# Reshaping a nanobody against CutA

The target is the divalent-cation tolerance protein CutA from an Acidobacteriota bacterium.

Target sequence: MTDNASDKKIVFTTSGTKEEAEDIAWALVERKLAACVNIVALTSIFRWKNEIESSPEFLLIIKTTAAAFERVRDAIKELNSYEMPECIQLPIEAGSEVYLKWIAESVE

Starting nanobody, numbered sequentially along the chain: EVQLVESGGGLVQPGGSLRLSCAASGFTNENQLIAWFRQAPGKEREGVSGILTYFGTTYYADSVKGRFTISSDNAKNTVYLQMNSLRPEDTAVYYCARNARGFGGSLDQRYVDYWGKGTLVTVSS

Structure prediction before any mutation:
């Protein structure tokens, strides 16, 4: 199989605390479900029942493969304390070959 | 069905100790954000302590740090609040809760989706 951008993916999930985000990130890398997880503090604006809310959260940017996505999704469901955690996959249109190869080599 | 059942409340003298238990069942995911809240007569409900049950991460309100310890026994699906050095101002109904979104830590009740019935703690001589 050639290492190209189409079989590598970015997955997003969010957590309400830095500590949980770090715990999830460590687990994903340790289980070889992600090559890397970036954690970014951000502010979320969203509708909650009848109100628009603004709250600090932490975005996890998960570098992984298409083949691992379902296992990443299942791990997020297992480990994220949110009842309905964000889990969305984005394509990687292009990337440096060395970096894309590193992603493939880091994920089982 | 999700259920949270508190126990362990009672009457205790100032300086005494109590251990509250929250038996939690019916959840489908391994990691739960479980917290204790309390409400004194005539006051708003406030967060006391919280725990992420899979990883063991804990949170405490400033007013109870050093006196209260939250823990979980996942084999028994039970969260405990050990309350030491109790003061009259700790008198309240204590509620176990599941927080559906842990914004700013586990102590924000705005996103609690399941509440227990509560257990009364009275600290009085």
């Amino acid at each position: 199989m050639t290492d190209n951008a189409s079989d590598k993916k970015i997955v997003f999930t969010t957590s309400g605390t830095k500590e949980e985000a770090e715990d999830i990130a460590w687990a994903l890398v340790e289980r070889k479900l992600a090559a890397c997880v970036n954690i970014v503090a951000l502010t979320s604006i969203f509708r909650w029942k009848n109100e628009i809310e603004s709250s600090p959260e932490f975005l996890l940017i998960i570098k992984t493969t298409a083949a691992a996505f379902e296992r990443v999704r299942d791990a997020i469901k297992e480990l994220n304390s949110y009842e309905m955690p964000e889990c969305i996959q984005l394509p990687i249109e292009a990337g440096s070959e060395v970096y894309l190869k590193w992603i493939a080599e880091s994920v089982e | 069905e999700v259920q949270l059942v508190e126990s362990g409340g009672g009457l205790v003298q100032p300086g005494g100790s109590l251990r509250l238990s929250c038996a939690a069942s019916g959840f489908t995911n391994e990691n739960q954000l479980i917290a204790w809240f309390r409400q004194a007569p005539g006051k708003e409900r406030e967060g006391v302590s919280g725990i992420l049950t899979y990883f063991g991460t804990t949170y405490y309100a400033d007013s109870v740090k050093g006196r209260f310890t939250i823990s979980s026994d996942n084999a028994k699906n039970t969260v405990y609040l050990q309350m030491n050095s109790l003061r009259p101002e700790d008198t309240a109904v204590y509620y176990c809760a599941r927080n559906a979104r842990g914004f700013g830590g586990s102590l924000d009740q705005r996103y609690v989706d399941y509440w227990g019935k509560g257990t009364l703690v009275t600290v009085s001589s």

All structures and binding outcomes here are computational predictions, and none has been measured.

## Variant 1

For predicted binding, the nanobody mutations Tyr59→Val and Ala100→Val were detrimental. No reliable complex emerged. Valine could not replace Tyr59's hydrogen bond to CutA's Thr17, and it added bulk in CDR3, where Ala100 had grazed target residues Ser81 to Glu83.

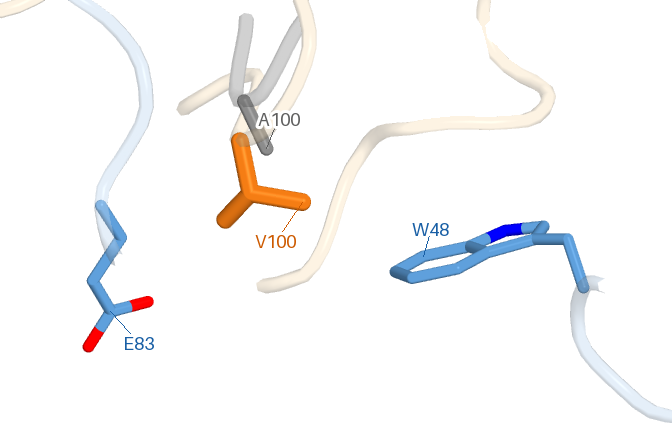
Ala100→Val near target Trp48 and Glu83, with the old side chain gray, the new one orange and target residues blue. Each close-up shows one of several predicted models, with close polar atoms joined by dashes; the discussion ignores those that don't recur across predictions.

## Variant 2

Compared with the parent sequence, Tyr54→Thr, Thr57→Val, Ala100→Thr and Arg101→Lys were computed to be negative for binding. The pose became uncertain. Tyr54 had rested on CutA's Leu79 and Thr57 had hydrogen-bonded to its Asp23. Arg101 had paired with target Glu57 while lying against Phe46, Trp48 and Tyr82, an aromatic setting that may suit flat guanidinium better than lysine.

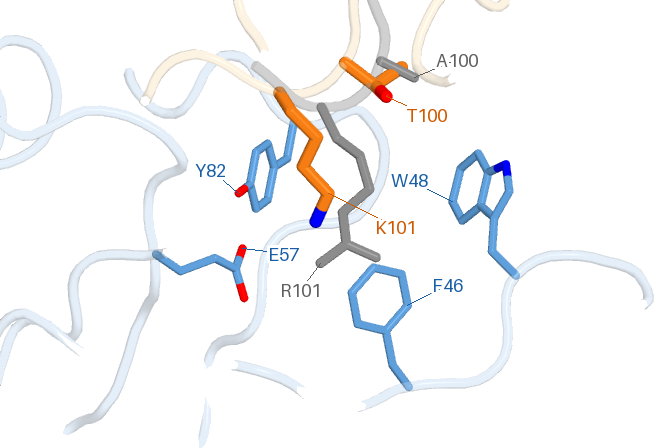
Arg101→Lys and Ala100→Thr laid onto the parent pose, near target Phe46, Trp48, Glu57 and Tyr82.

## Variant 3

Leu52→His, Ala100→Trp, Gly102→Leu and Arg110→Gln seemed to diminish predicted affinity. No dependable pose was found. Leu52 had touched CutA's Glu20, and glutamine could not preserve Arg110's salt bridge to target Glu53. The two enlarged CDR3 residues may also have crowded the interface.

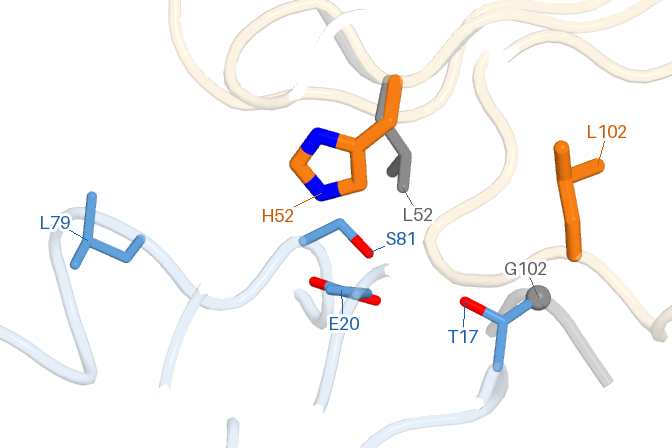
Gly102→Leu and Leu52→His laid onto the parent pose, near target Thr17, Glu20, Leu79 and Ser81.

## Variant 4

With Asn29→Gly, Glu30→Ser, Gly102→Ser and Asp113→Ser, the complex was predicted to form more readily. Ser113 gained a hydrogen bond to CutA's Glu83, while the nanobody's Arg98 and Ala100 bonded to the backbone of target Ser81 and Glu83, respectively. Ser30 kept the backbone bond to target Glu78, though Asn29's bond to target Asn80 disappeared. Removing two negative charges plausibly suited this acidic surface. This became the parent sequence.

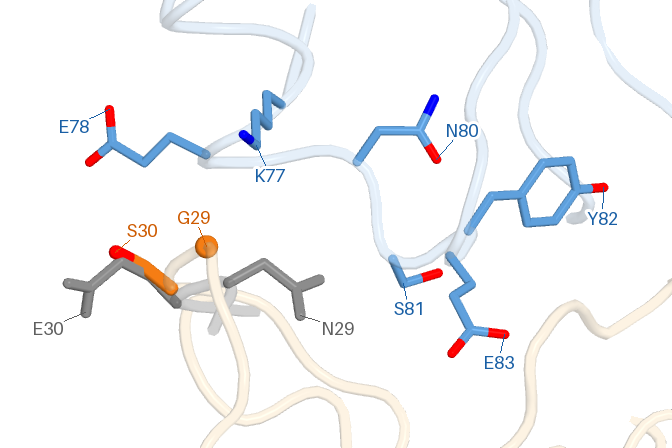
Asn29→Gly and Glu30→Ser near target Lys77, Glu78 and Asn80 to Glu83.

## Variant 5

Next came Phe55→Tyr and Arg98→Lys, giving a much looser predicted binder. Both looked conservative, yet no convincing pose survived. Phe55 had nestled against CutA's Asp23, Ile24 and Leu79, where a hydroxyl may fit poorly, and lysine may not reproduce Arg98's bond to the target's Ser81 backbone.

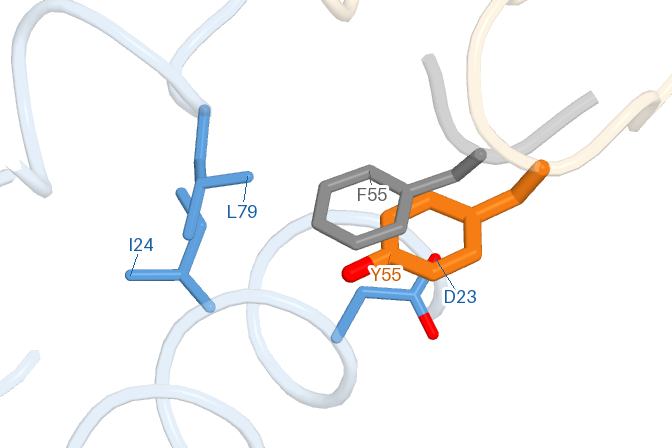
Phe55→Tyr near target Asp23, Ile24 and Leu79.

## Variant 6

In the model, Ser102→Ala and Ser113→Asp were strongly detrimental to binding. The nanobody could not be placed reliably. Ser102 had only brushed the target, whereas Ser113 had bonded to CutA's Glu83, so restoring a negative charge there was the likelier problem.

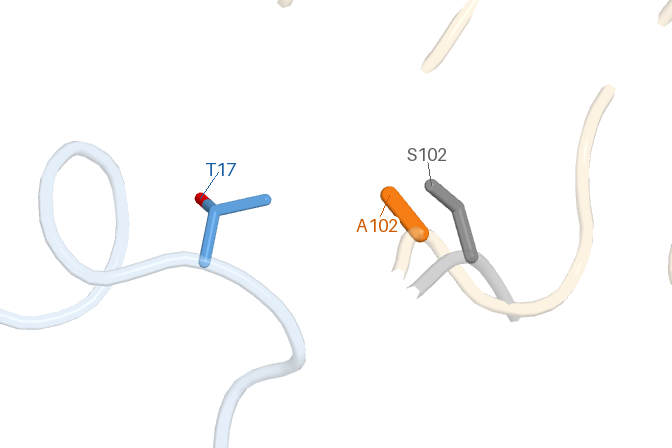
Ser102→Ala near target Thr17.

## Variant 7

Set against the parent, Ser30→Asn, Asn31→Asp, Ala100→Tyr and Tyr111→Val were computed to be sharply negative for binding. No clear pose remained. Aspartate lacks the side-chain donor that Asn31 could offer CutA's Leu79 backbone. Tyr111 had contacted target Trp48 and Glu53, and tyrosine may have been too large for Ala100's spot against that same tryptophan.

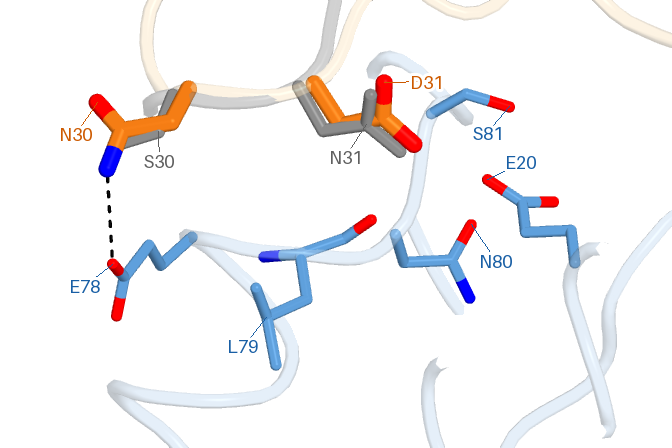
Asn31→Asp and Ser30→Asn near target Glu20 and Glu78 to Ser81.

## Variant 8

Tyr54→Leu and Arg110→Tyr appeared to leave predicted affinity about intact. Leu54 still leaned on CutA's Leu79 but lost a hydrogen bond to its Arg31. Tyr110 traded the salt bridge with target Glu53 for a hydrogen bond and spread over Trp48 and Lys49. Gains and losses may have cancelled, and the parent was retained.

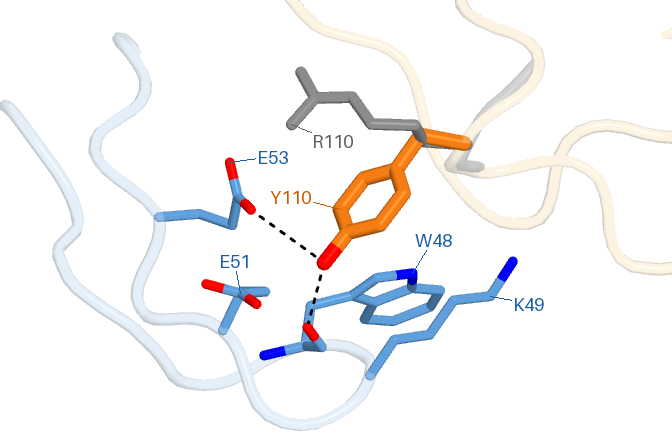
Arg110→Tyr near target Trp48, Lys49, Glu51 and Glu53.

## Variant 9

After Phe55→Ile, Asn99→Leu, Ser102→Thr and Phe103→Arg, the modelled complex formed less readily. Arg103 found a salt bridge with CutA's Glu53 but gave up the ring's packing on Phe46, Ser55 and Glu57. Ile55 scarcely reached target Leu79, and CDR1 lost its backbone bonds to target Glu78, probably too high a price.

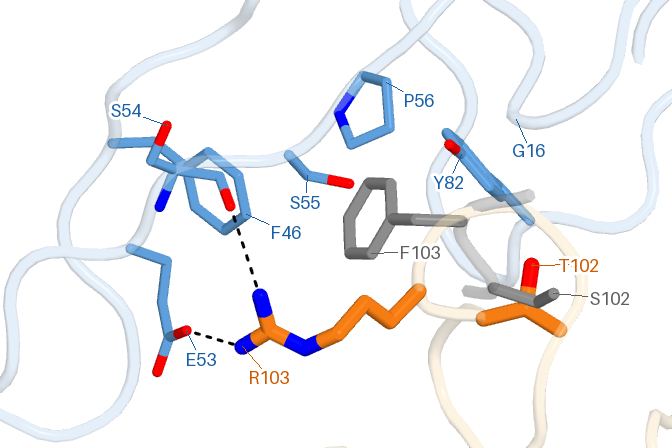
Phe103→Arg and Ser102→Thr near target Gly16, Phe46, Glu53 to Pro56 and Tyr82.

## Variant 10

Testing Ala100→Leu with Phe103→Met produced a far looser predicted binder. Its position on the target was unresolved. Ala100 had sat against CutA's Trp48 and Glu83, bonding to the latter's backbone, and leucine may have pushed those backbones apart. Methionine also removed the ring beside target Phe46.

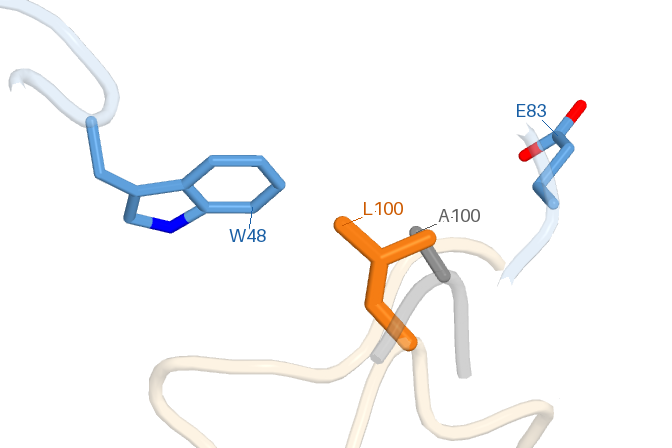
Ala100→Leu near target Trp48 and Glu83.

## Variant 11

As far as predicted binding went, Ser30→Asn, Leu52→Tyr, Phe55→Tyr and Tyr111→Asp were detrimental. Asn30 added a hydrogen bond to CutA's Glu78, and Tyr52 swapped target Glu20 for Ser81. However, Tyr55 lost the hydrophobic contacts with target Ile24 and Leu79, while Asp111 left target Trp48 and placed a negative charge near Glu53.

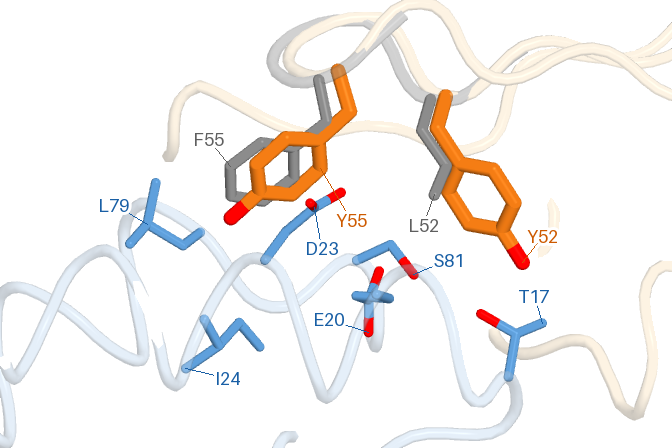
Phe55→Tyr and Leu52→Tyr near target Thr17, Glu20, Asp23, Ile24, Leu79 and Ser81.

## Variant 12

Ser30→Ile and Phe103→Leu came out negative for computed binding. Ile30 kept the backbone bond to CutA's Glu78 and added packing. Leu103 no longer reached target Phe46, although the nanobody's Arg101 now did, and Tyr54 lost its bond to target Arg31. These modest shifts did not clearly explain the decline.

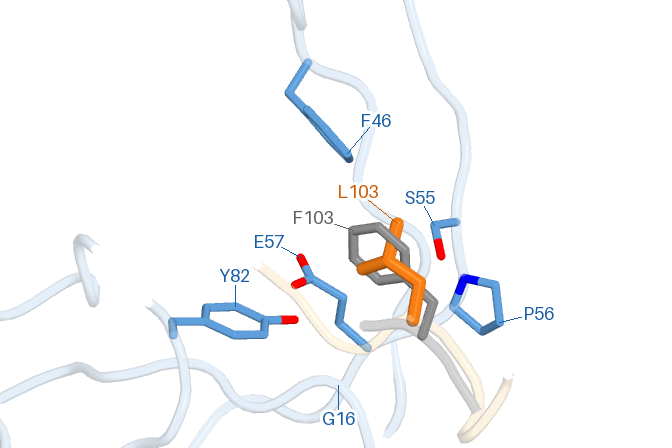
Phe103→Leu near target Gly16, Phe46, Ser55 to Glu57 and Tyr82.

## Variant 13

Gly29→Tyr, Leu52→Gln, Phe55→Ser and Arg98→Gln seemed to cut predicted affinity severely. No trustworthy pose emerged. Polar replacements in CDR2 probably weakened the packing against CutA's Glu20, Ile24 and Leu79, while Gln98 removed a positive charge beside its Glu83.

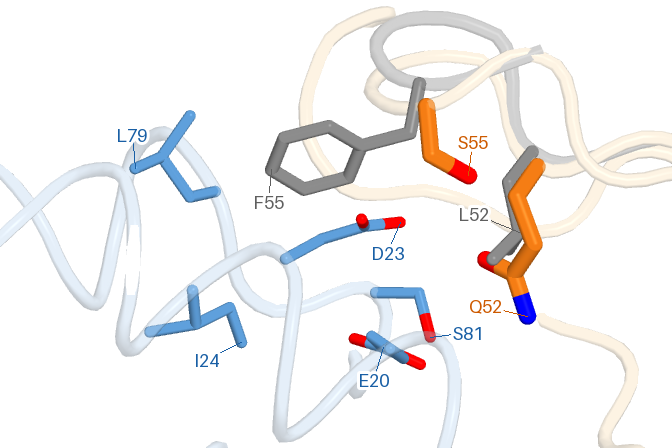
Phe55→Ser and Leu52→Gln laid onto the parent pose, near target Glu20, Asp23, Ile24, Leu79 and Ser81.

## Variant 14

With Leu33→Glu, Gly105→Asn, Arg110→Leu and Tyr111→Arg, the complex was expected to form far less readily. The model settled on no firm pose. Leu33 and Gly105 had been peripheral, but Arg110 and Tyr111 had both engaged CutA's Trp48 and Glu53. Shifting the positive charge along one position apparently did not compensate.

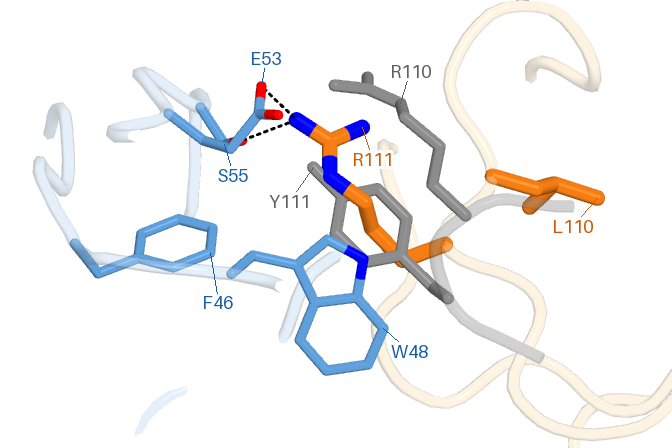
Tyr111→Arg and Arg110→Leu near target Phe46, Trp48, Glu53 and Ser55.

## Variant 15

Evaluating Thr57→Arg and Arg110→Lys gave a tighter predicted binder. Thr57 had only skimmed CutA's Asp23, whereas the longer, positive arginine formed a salt bridge with it and lay against Glu19. Lys110 preserved the bonds to target Trp48 and Glu53, making Arg57 the likelier source of the gain. Both mutations entered the parent sequence.

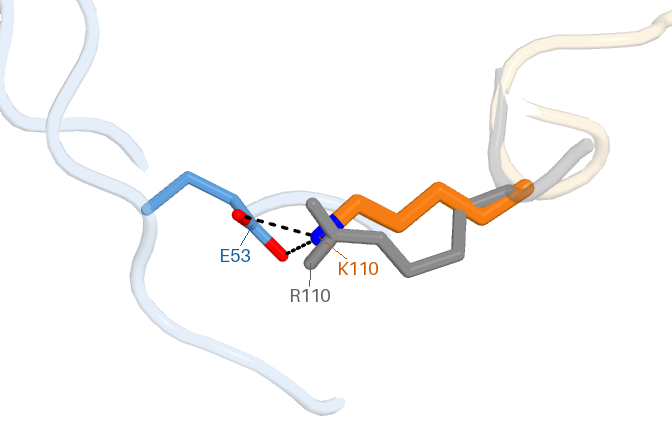
Arg110→Lys near target Glu53.

## Variant 16

For modelled binding, Asn31→Asp, Leu52→Ile, Phe103→Ile and Tyr111→Asp were highly detrimental. Asp31 lost the hydrogen bond to CutA's Leu79 backbone, and Asp111 hydrogen-bonded to target Trp48 but stopped packing on it. Ile52 added target Ser81, while Ile103 exchanged target Phe46 for Pro56. Two extra carboxylates facing an acidic surface probably hurt as well.

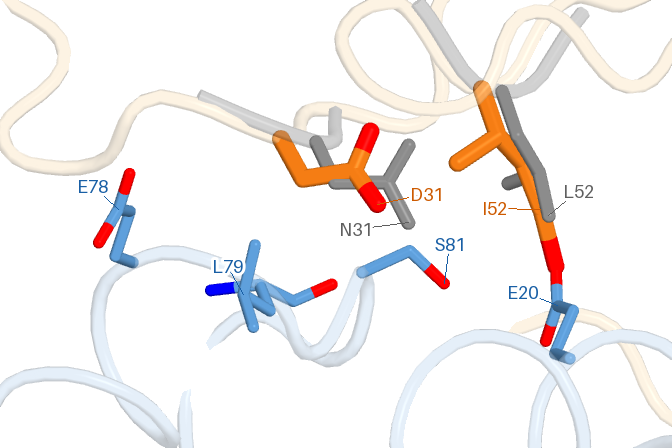
Asn31→Asp and Leu52→Ile near target Glu20, Glu78, Leu79 and Ser81.

## Variant 17

Relative to the parent, Arg98→Gln and Ser113→Ala were computed to be negative for binding. Gln98 made no lasting contact, dropping arginine's hold on CutA's Ser81 and Glu83. Ala113 had no hydroxyl to offer that glutamate, and the nanobody's Ala100 stopped packing on it, suggesting that these positions worked together.

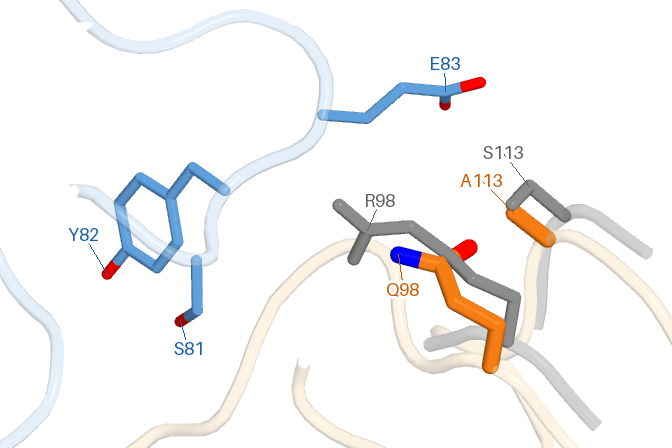
Arg98→Gln and Ser113→Ala near target Ser81, Tyr82 and Glu83.

## Variant 18

Leu52→Phe, Asn99→Val, Phe103→Asp and Ser106→Val seemed to enhance predicted affinity. Phe52 spanned CutA's Glu20 and Ser81, while both valines touched the target only lightly. Asp103 hydrogen-bonded to target Ser55, despite sitting near the like-charged Glu57. The nanobody's Asn31 gained a bond to target Glu20 and Arg98 a salt bridge to target Glu83, perhaps outweighing two lost CDR3 backbone bonds. All four mutations were kept.

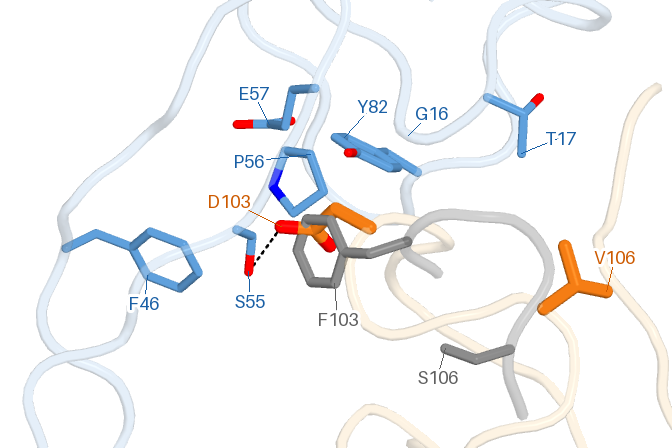
Phe103→Asp and Ser106→Val near target Gly16, Thr17, Phe46, Ser55 to Glu57 and Tyr82.

## What CutA wants from a binder

Variant 18, which also carried the mutations of variants 4 and 15, was the best design, with a confident pose and far better predicted binding than the start.

Final sequence: EVQLVESGGGLVQPGGSLRLSCAASGFTGSNQLIAWFRQAPGKEREGVSGIFTYFGRTYYADSVKGRFTISSDNAKNTVYLQMNSLRPEDTAVYYCARVARSDGGVLDQKYVSYWGKGTLVTVSS

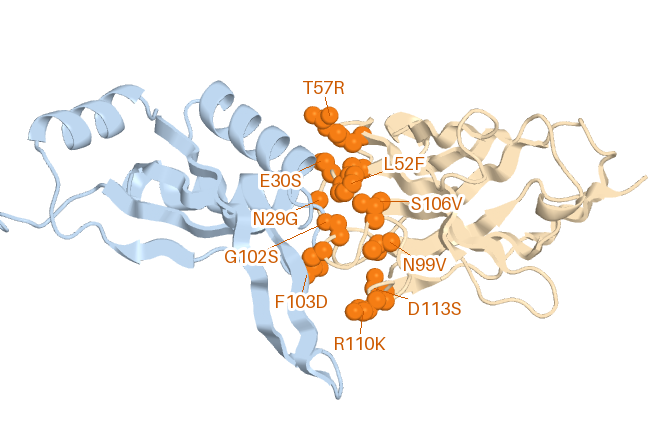
The final complex, with CutA pale blue, the nanobody pale orange and side chains that differ from the start as orange spheres.

The predictions favored positive charges and hydrogen-bond donors facing CutA's acidic residues: nanobody Arg57 at target Asp23, Arg98 and Ser113 at Glu83, Arg101 at Glu57, and Lys110 at Glu53. In CDR1, Ser30 and Asn31 held the target backbone at Glu78 and Leu79.

They also favored nanobody rings for packing: Phe52 on target Glu20 and Ser81, Phe55 on Ile24 and Leu79, and Tyr111 on Phe46 and Trp48. Nanobody position 100 appeared to need a small side chain, while 54, 103 and 110 allowed more variety.

Mutations always came in groups, so individual effects remain inferences. Still, the predictions argued against enlarging the nanobody's Ala100, replacing Phe55, Arg98 or Tyr111, and putting aspartate at 31, 111 or 113. Asp103 showed that a negative charge could be accommodated, perhaps because it found a hydrogen-bond partner in CutA's Ser55.